The target was the bacterial small ribosomal subunit protein uS17.

Target sequence: MAETTSSTADSTRARRKTRQGVVVSDKMDKTVTIALVRRYAHPVYGKQVTRTKKVKARNSEGEQAAKAGDTVRIMETRPLAKTVRWRVTAIVERAK

Starting nanobody, numbered sequentially along the chain rather than by an antibody scheme: EVQLVESGGGLVQAGGSLRLSCVASGITFDDGWLAWYRQPPGNERDWVATIVAEEGYYADSVKGRFTVSRDNAKNTLYLQMNSLEPEDTATYYCWDSSYLIWGQGTLVTVSS

All structures and effects on binding described here were computed, and none was measured.

## Variant 1: Y57V

Y57V was predicted to leave the nanobody less able to bind the target. In the starting design, Y57 of CDR2 lay against target V24, A35, T52 and K54. Valine is much shorter and may have been unable to span this patch, but the variant could not be placed reliably on the target, so its contacts were unknown. The starting design remained the running best.

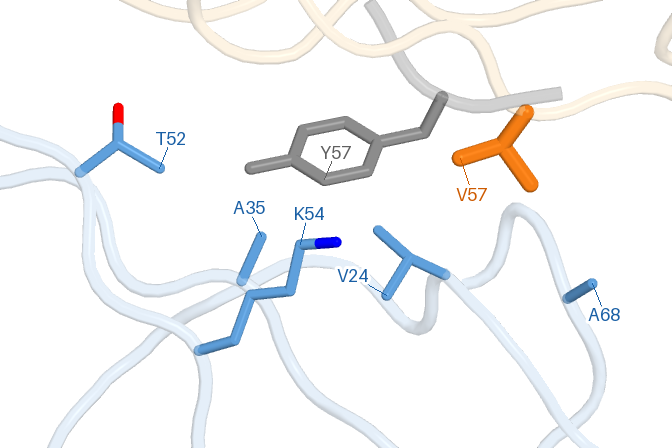
Y57V beside target V24, A35, T52, K54 and A68, with the old side chain in gray, the new one in orange and target residues in blue. Throughout, dashed lines are the polar contacts of just the one model drawn; some don't hold up in repeat predictions, and the text doesn't count them.

## Variant 2: D31N+E55T

The predicted affinity of D31N+E55T was roughly unchanged. D31 in CDR1 had formed a salt bridge with target R39, and E55 in CDR2 another with target K54. The neutral replacements only grazed the target, N31 at R39 and T55 at T52, while framework E44 gained a contact with target K96. Either the salt bridges contributed little, as is common for charge pairs exposed to water, or the new contact offset their loss. Neither mutation was retained.

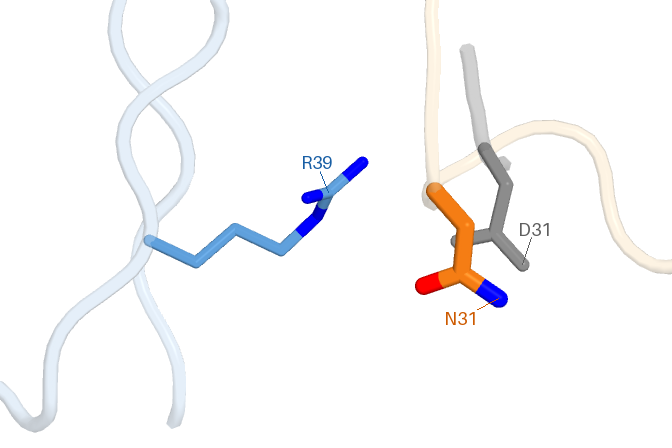
D31N with target R39.

## Variant 3: Y99H

Introducing Y99H was expected to improve binding. Neither tyrosine nor histidine at this CDR3 position made a persistent contact with the target, so the contacts did not explain the gain. An indirect effect on the loop was possible. The variant became the running best.

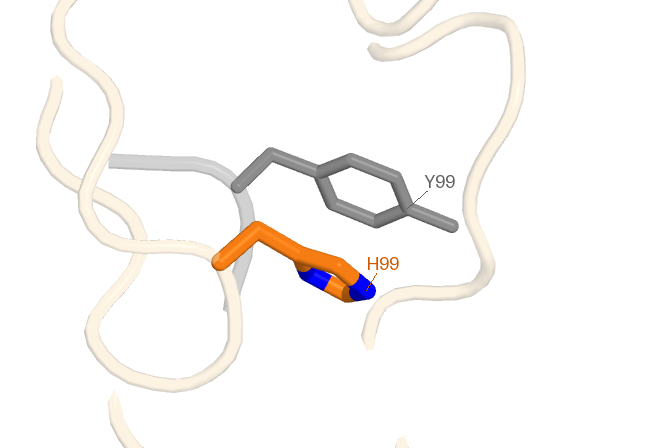
Y99H, with no target residue near enough to be drawn.

## Variant 4: V52G+A53V

V52G+A53V was computed to be strongly unfavorable for binding. In the running best, these CDR2 neighbors rested on a target strand, V52 against T52 and A53 against T50. The variant had no dependable binding geometry. Glycine removes a side chain and loosens the backbone, which could have unsettled this part of CDR2, although its effect could not be separated from that of A53V. The pair was discarded.

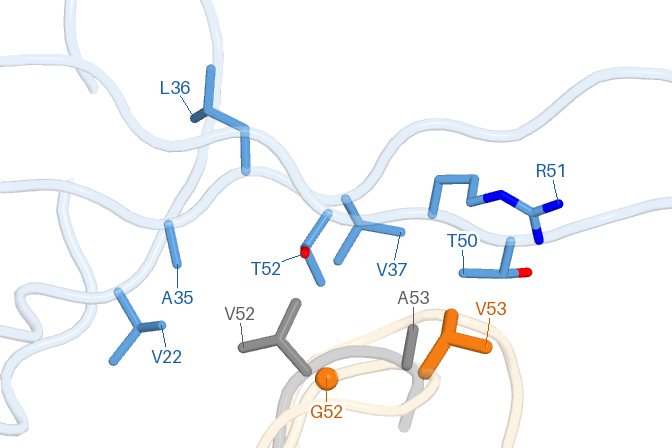
V52G+A53V laid onto the earlier design's pose, near target V22, A35, L36, V37, T50, R51 and T52.

## Variant 5: G32Y

With G32Y, modelled engagement of the target weakened. G32 in CDR1 had only brushed target V37, whereas the tyrosine packed against both V37 and R39. Elsewhere, however, binder Y57 lost its contact with target A35, and framework W102 lost a hydrogen bond to target E93. The added bulk may have displaced the nanobody enough to cost more than it gained locally. Glycine was kept.

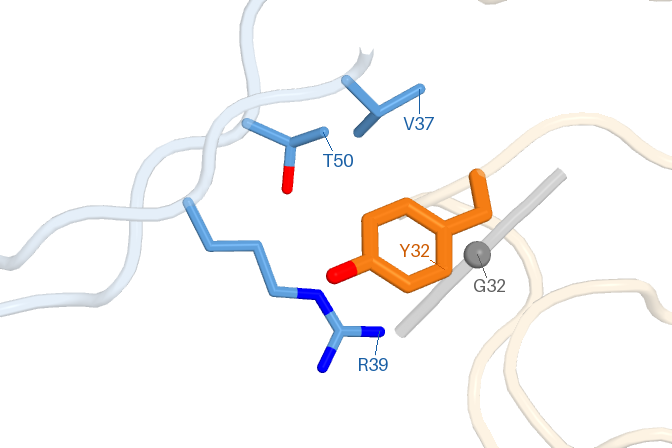
G32Y with target V37, R39 and T50.

## Variant 6: D30E+Y57L

D30E+Y57L was predicted to leave the nanobody much less able to bind. D30 in CDR1 had been in marginal contact with target R39, and Y57 had covered target V24, A35 and K54. The mutations lengthened the acidic side chain and exchanged the aromatic ring for a branched aliphatic group. With no reliable placement for the variant, the loss could not be traced to either change, and the running best stood.

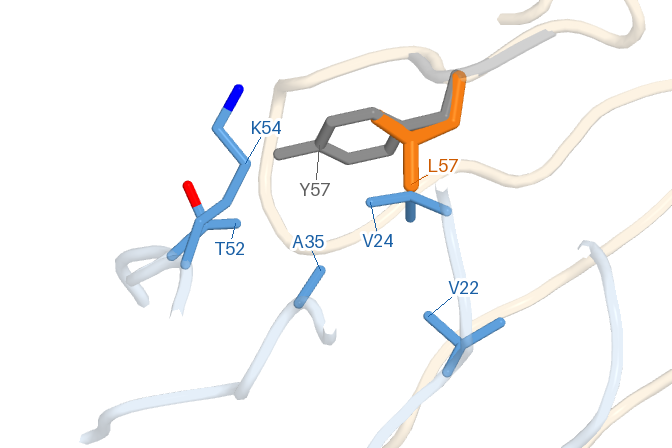
Y57L laid onto the earlier design's pose, near target V22, V24, A35, T52 and K54.

## Variant 7: D30N+Y57E

The computed affinity of D30N+Y57E fell sharply. Asparagine removed a charge at the edge of target R39, and glutamate introduced one where Y57 had met target V24, A35 and K54. A carboxylate might pair with the lysine but would suit the nonpolar valine and alanine poorly. This remained an inference, because the variant's position on the target was uncertain and two residues had changed. Neither mutation was carried forward.

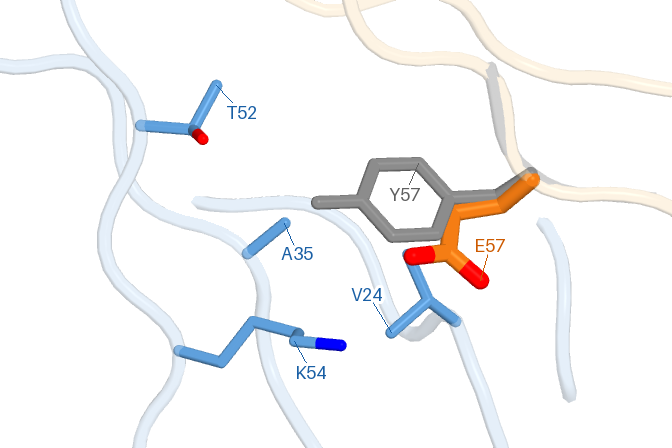
Y57E laid onto the earlier design's pose, near target V24, A35, T52 and K54.

## Variant 8: D31K+G32Y

Introducing D31K+G32Y was expected to weaken binding. In the running best, D31 lightly touched target V37 and R39, and G32 just reached V37. Lysine would bring a positive charge close to the arginine, but G32Y alone had already lowered predicted binding, so repulsion was not needed to account for the result. No trustworthy contacts were obtained, and the pair was set aside.

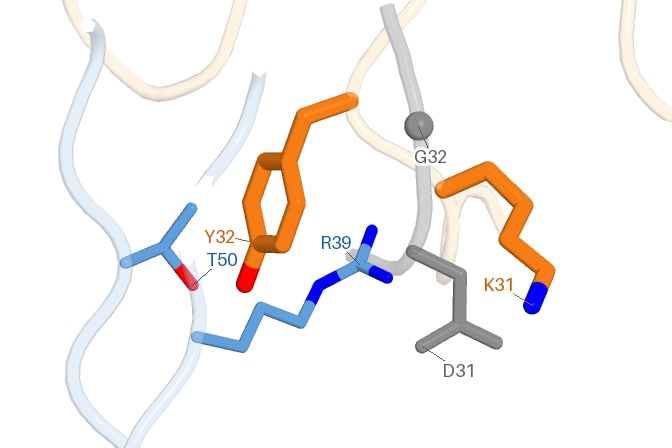
D31K+G32Y with target R39 and T50.

## Variant 9: W33F+V52L

W33F+V52L was modelled as unfavorable for binding. W33 in CDR1 had spread over target Q20, G21, V22, V37 and T71 and was hydrogen-bonded to T71, while binder V52 lay against target T52. Phenylalanine cannot donate that hydrogen bond, and leucine is longer than valine and branches farther from the backbone. Either change could have disturbed the fit, but the complex was too uncertain to show how. The running best was unchanged.

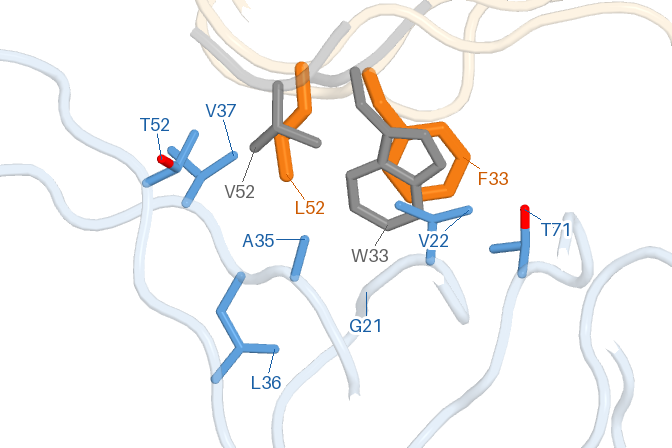
W33F+V52L with target G21, V22, A35, L36, V37, T52 and T71.

## Variant 10: S97N+L100V

With S97N+L100V, predicted engagement of the target faded markedly. Both positions lay in CDR3, where S97 had no lasting target contact and L100 only skimmed target V92. Such sparse contacts did not explain so large a loss, and the variant yielded no well-defined complex. An altered loop conformation was one possibility. Neither mutation was kept.

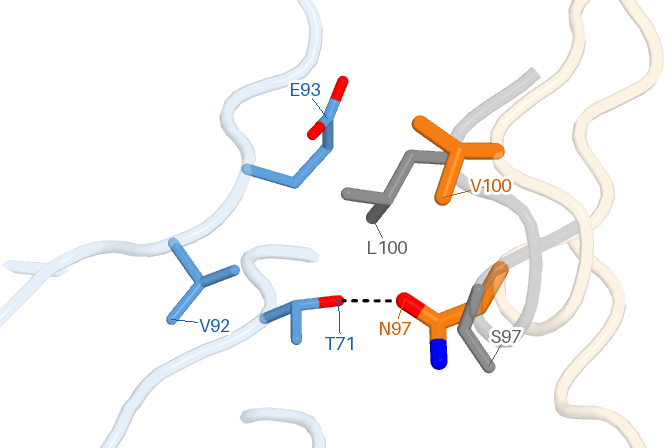
S97N+L100V with target T71, V92 and E93.

## Variant 11: W33L+A53V

W33L+A53V was predicted to leave the nanobody far better able to bind. Leucine at position 33 kept the packing on target G21 and V22 but gave up the tryptophan's contacts with Q20, V37 and T71, including the hydrogen bond. Valine at position 53 extended the alanine's contact with target T50 to V37 and R51.

The framework contacts also shifted. Binder Y37 exchanged its hydrogen bond to the backbone of target G69 for one to the backbone of R94, and gained packing on E93. Binder W47 left target A68 and formed a backbone-to-backbone hydrogen bond with A95, while binder D60 lost its salt bridge with target K27.

A smaller residue at 33 and a larger one at 53 may together have let the nanobody settle differently against the target's strands and C-terminal end. Neither mutation could be credited alone, although the result suggested that V53 was not inherently the problem in variant 4. This variant became the running best.

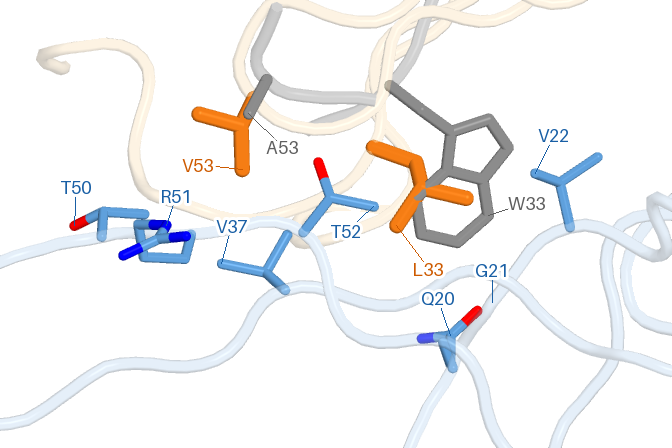
W33L+A53V with target Q20, G21, V22, V37, T50, R51 and T52.

## Variant 12: D31W+V53D

The modelled affinity of D31W+V53D decreased greatly. Tryptophan at position 31 packed on target R39 and T50 but could not preserve the aspartate's salt bridge with R39. Aspartate at position 53 formed a hydrogen bond to target T50 in place of the valine's packing on V37, T50 and R51. Since a salt bridge at 31 had seemed dispensable in variant 2, putting a charge into the packed site at 53 was a plausible cause, though it was not isolated. Both mutations were dropped.

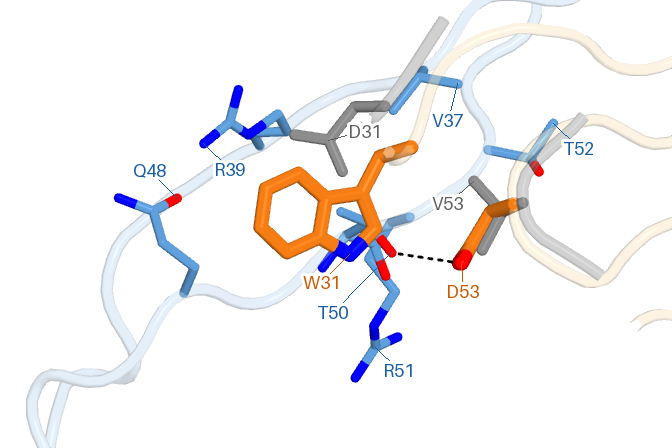
D31W+V53D with target V37, R39, Q48, T50, R51 and T52.

## Variant 13: L33F+V52L

Introducing L33F+V52L was expected to weaken binding substantially. F33 added target V37 to the leucine's contacts with G21 and V22. L52 retained packing on target A35 and T52 and also reached V37, but lost the valine's contact with L36 and its backbone hydrogen bond to T52.

The framework reverted to its earlier arrangement. Binder Y37 returned from target E93 and R94 to G69, binder W47 traded its hydrogen bond with A95 for packing on A68, and binder D60 again paired with target K27. The two larger side chains, both reaching target V37, may have prevented the seating seen in variant 11. The running best was retained.

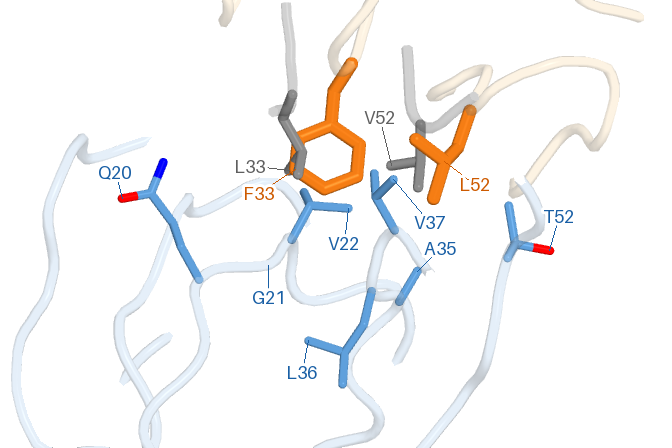
L33F+V52L with target Q20, G21, V22, A35, L36, V37 and T52.

## Variant 14: D30G+Y57V

D30G+Y57V was computed to be favorable for binding. Position 30 had no sustained target contact as either aspartate or glycine. At position 57, valine kept the tyrosine's packing on target V22 and V24 and lost that on A35, so no added contact explained the gain.

Y57V alone had lowered predicted binding in the starting design. The intervening mutations may have positioned CDR2 so that a short nonpolar side chain sufficed against the two target valines, or G30 may have helped indirectly through the shape of CDR1. Both mutations were carried forward in the new running best.

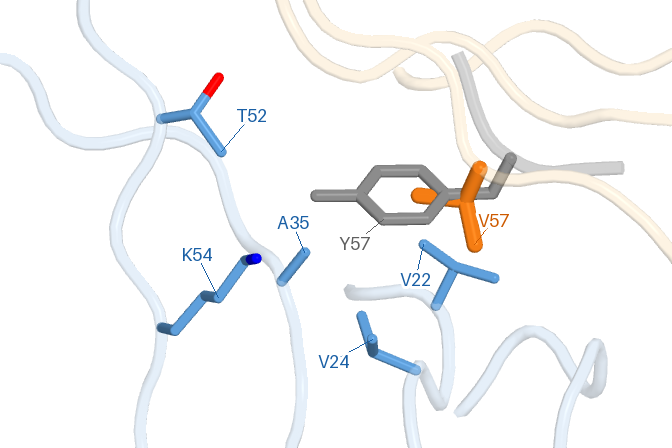
Y57V with target V22, V24, A35, T52 and K54.

## Variant 15: L33F

With L33F alone, predicted engagement of the target declined. Leucine had rested on target G21 and V22, whereas phenylalanine contacted Q20, G21, L36 and V37 and no longer packed on V22. In CDR2, binder V52 lost target A35 and binder V57 lost target V22. The ring thus touched more of the target but appeared to pry neighboring contacts apart, in keeping with the predicted losses for both earlier variants containing F33. Leucine was kept.

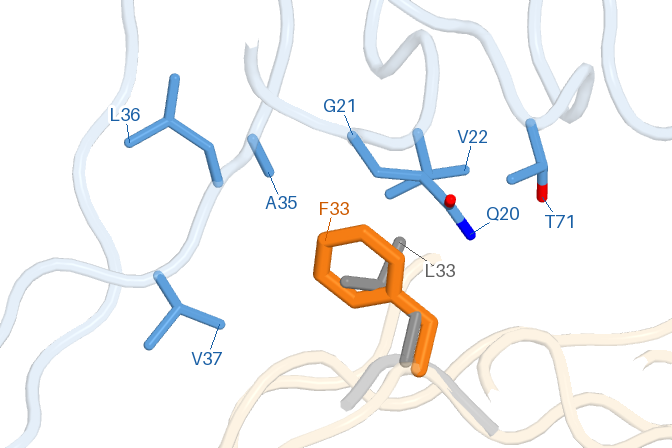
L33F with target Q20, G21, V22, A35, L36, V37 and T71.

## Variant 16: D31E+V57I

D31E+V57I was predicted to leave the nanobody about as able to bind as before. E31 preserved the salt bridge with target R39 and packed against that residue, but gave up the aspartate's hydrogen bond and packing with target T50. I57 met target V22 and V24 just as valine had. These conservative changes offered no net gain and were not adopted.

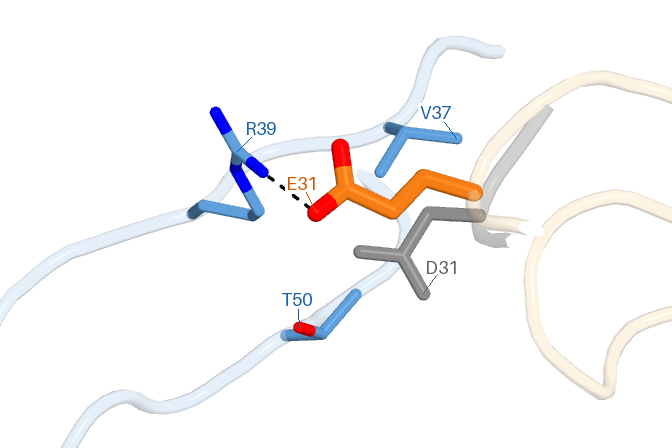
D31E with target V37, R39 and T50.

## Final design and target preferences

The best design overall was variant 14, which carried D30G+W33L+A53V+Y57V+Y99H. Its interface was modelled with confidence, and it was predicted to bind far better than the starting nanobody.

Final sequence: EVQLVESGGGLVQAGGSLRLSCVASGITFGDGLLAWYRQPPGNERDWVATIVVEEGVYADSVKGRFTVSRDNAKNTLYLQMNSLEPEDTATYYCWDSSHLIWGQGTLVTVSS

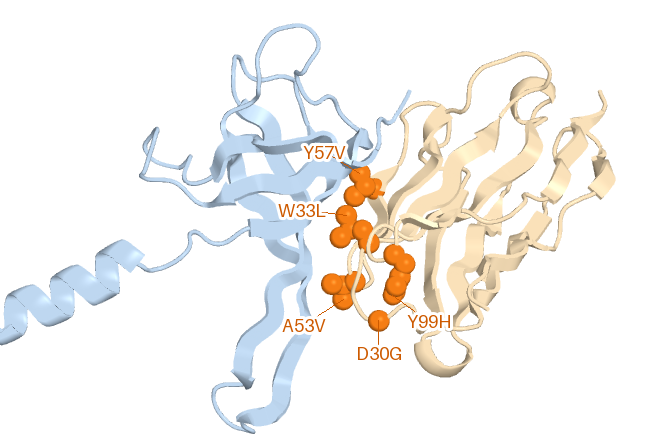
The whole final complex, with the target in pale blue, the binder in pale orange and side chains that differ from the start as orange spheres.

The predictions favored compact aliphatic side chains against the target's strands. Binder L33 covered target G21 and V22, and binder T50 also met V22. Binder V52 packed on target A35, L36 and T52, with a backbone hydrogen bond to T52, and binder V53 lay against target V37, T50 and R51. Valine at position 57, or isoleucine alongside D31E, suited target V22 and V24, though valine was favored only in the context of the other mutations.

Aromatic residues were retained toward the target's C-terminal end. Binder Y37 and W47 made hydrogen bonds to the backbone of target R94 and A95, respectively, binder W95 packed on target T71, V92 and E93, and binder W102 met E93. None of these was mutated, so their importance was inferred from contacts alone. Acidic residues at binder positions 31 and 55 complemented target R39 and K54, although removing both charges in the starting design had little predicted effect. H99 was favored despite lacking a steady target contact.

The clearest changes to avoid were tyrosine at binder position 32 and phenylalanine at 33, each of which added local contacts while disrupting others. The predictions also disfavored combinations that replaced V52, placed an acidic residue at 53 or 57, put lysine or tryptophan at 31, or altered S97 and L100, though these mutations were never assessed singly. Overall, they favored side chains that let CDR1, CDR2 and the framework sit against the target together over those that enlarged a single contact.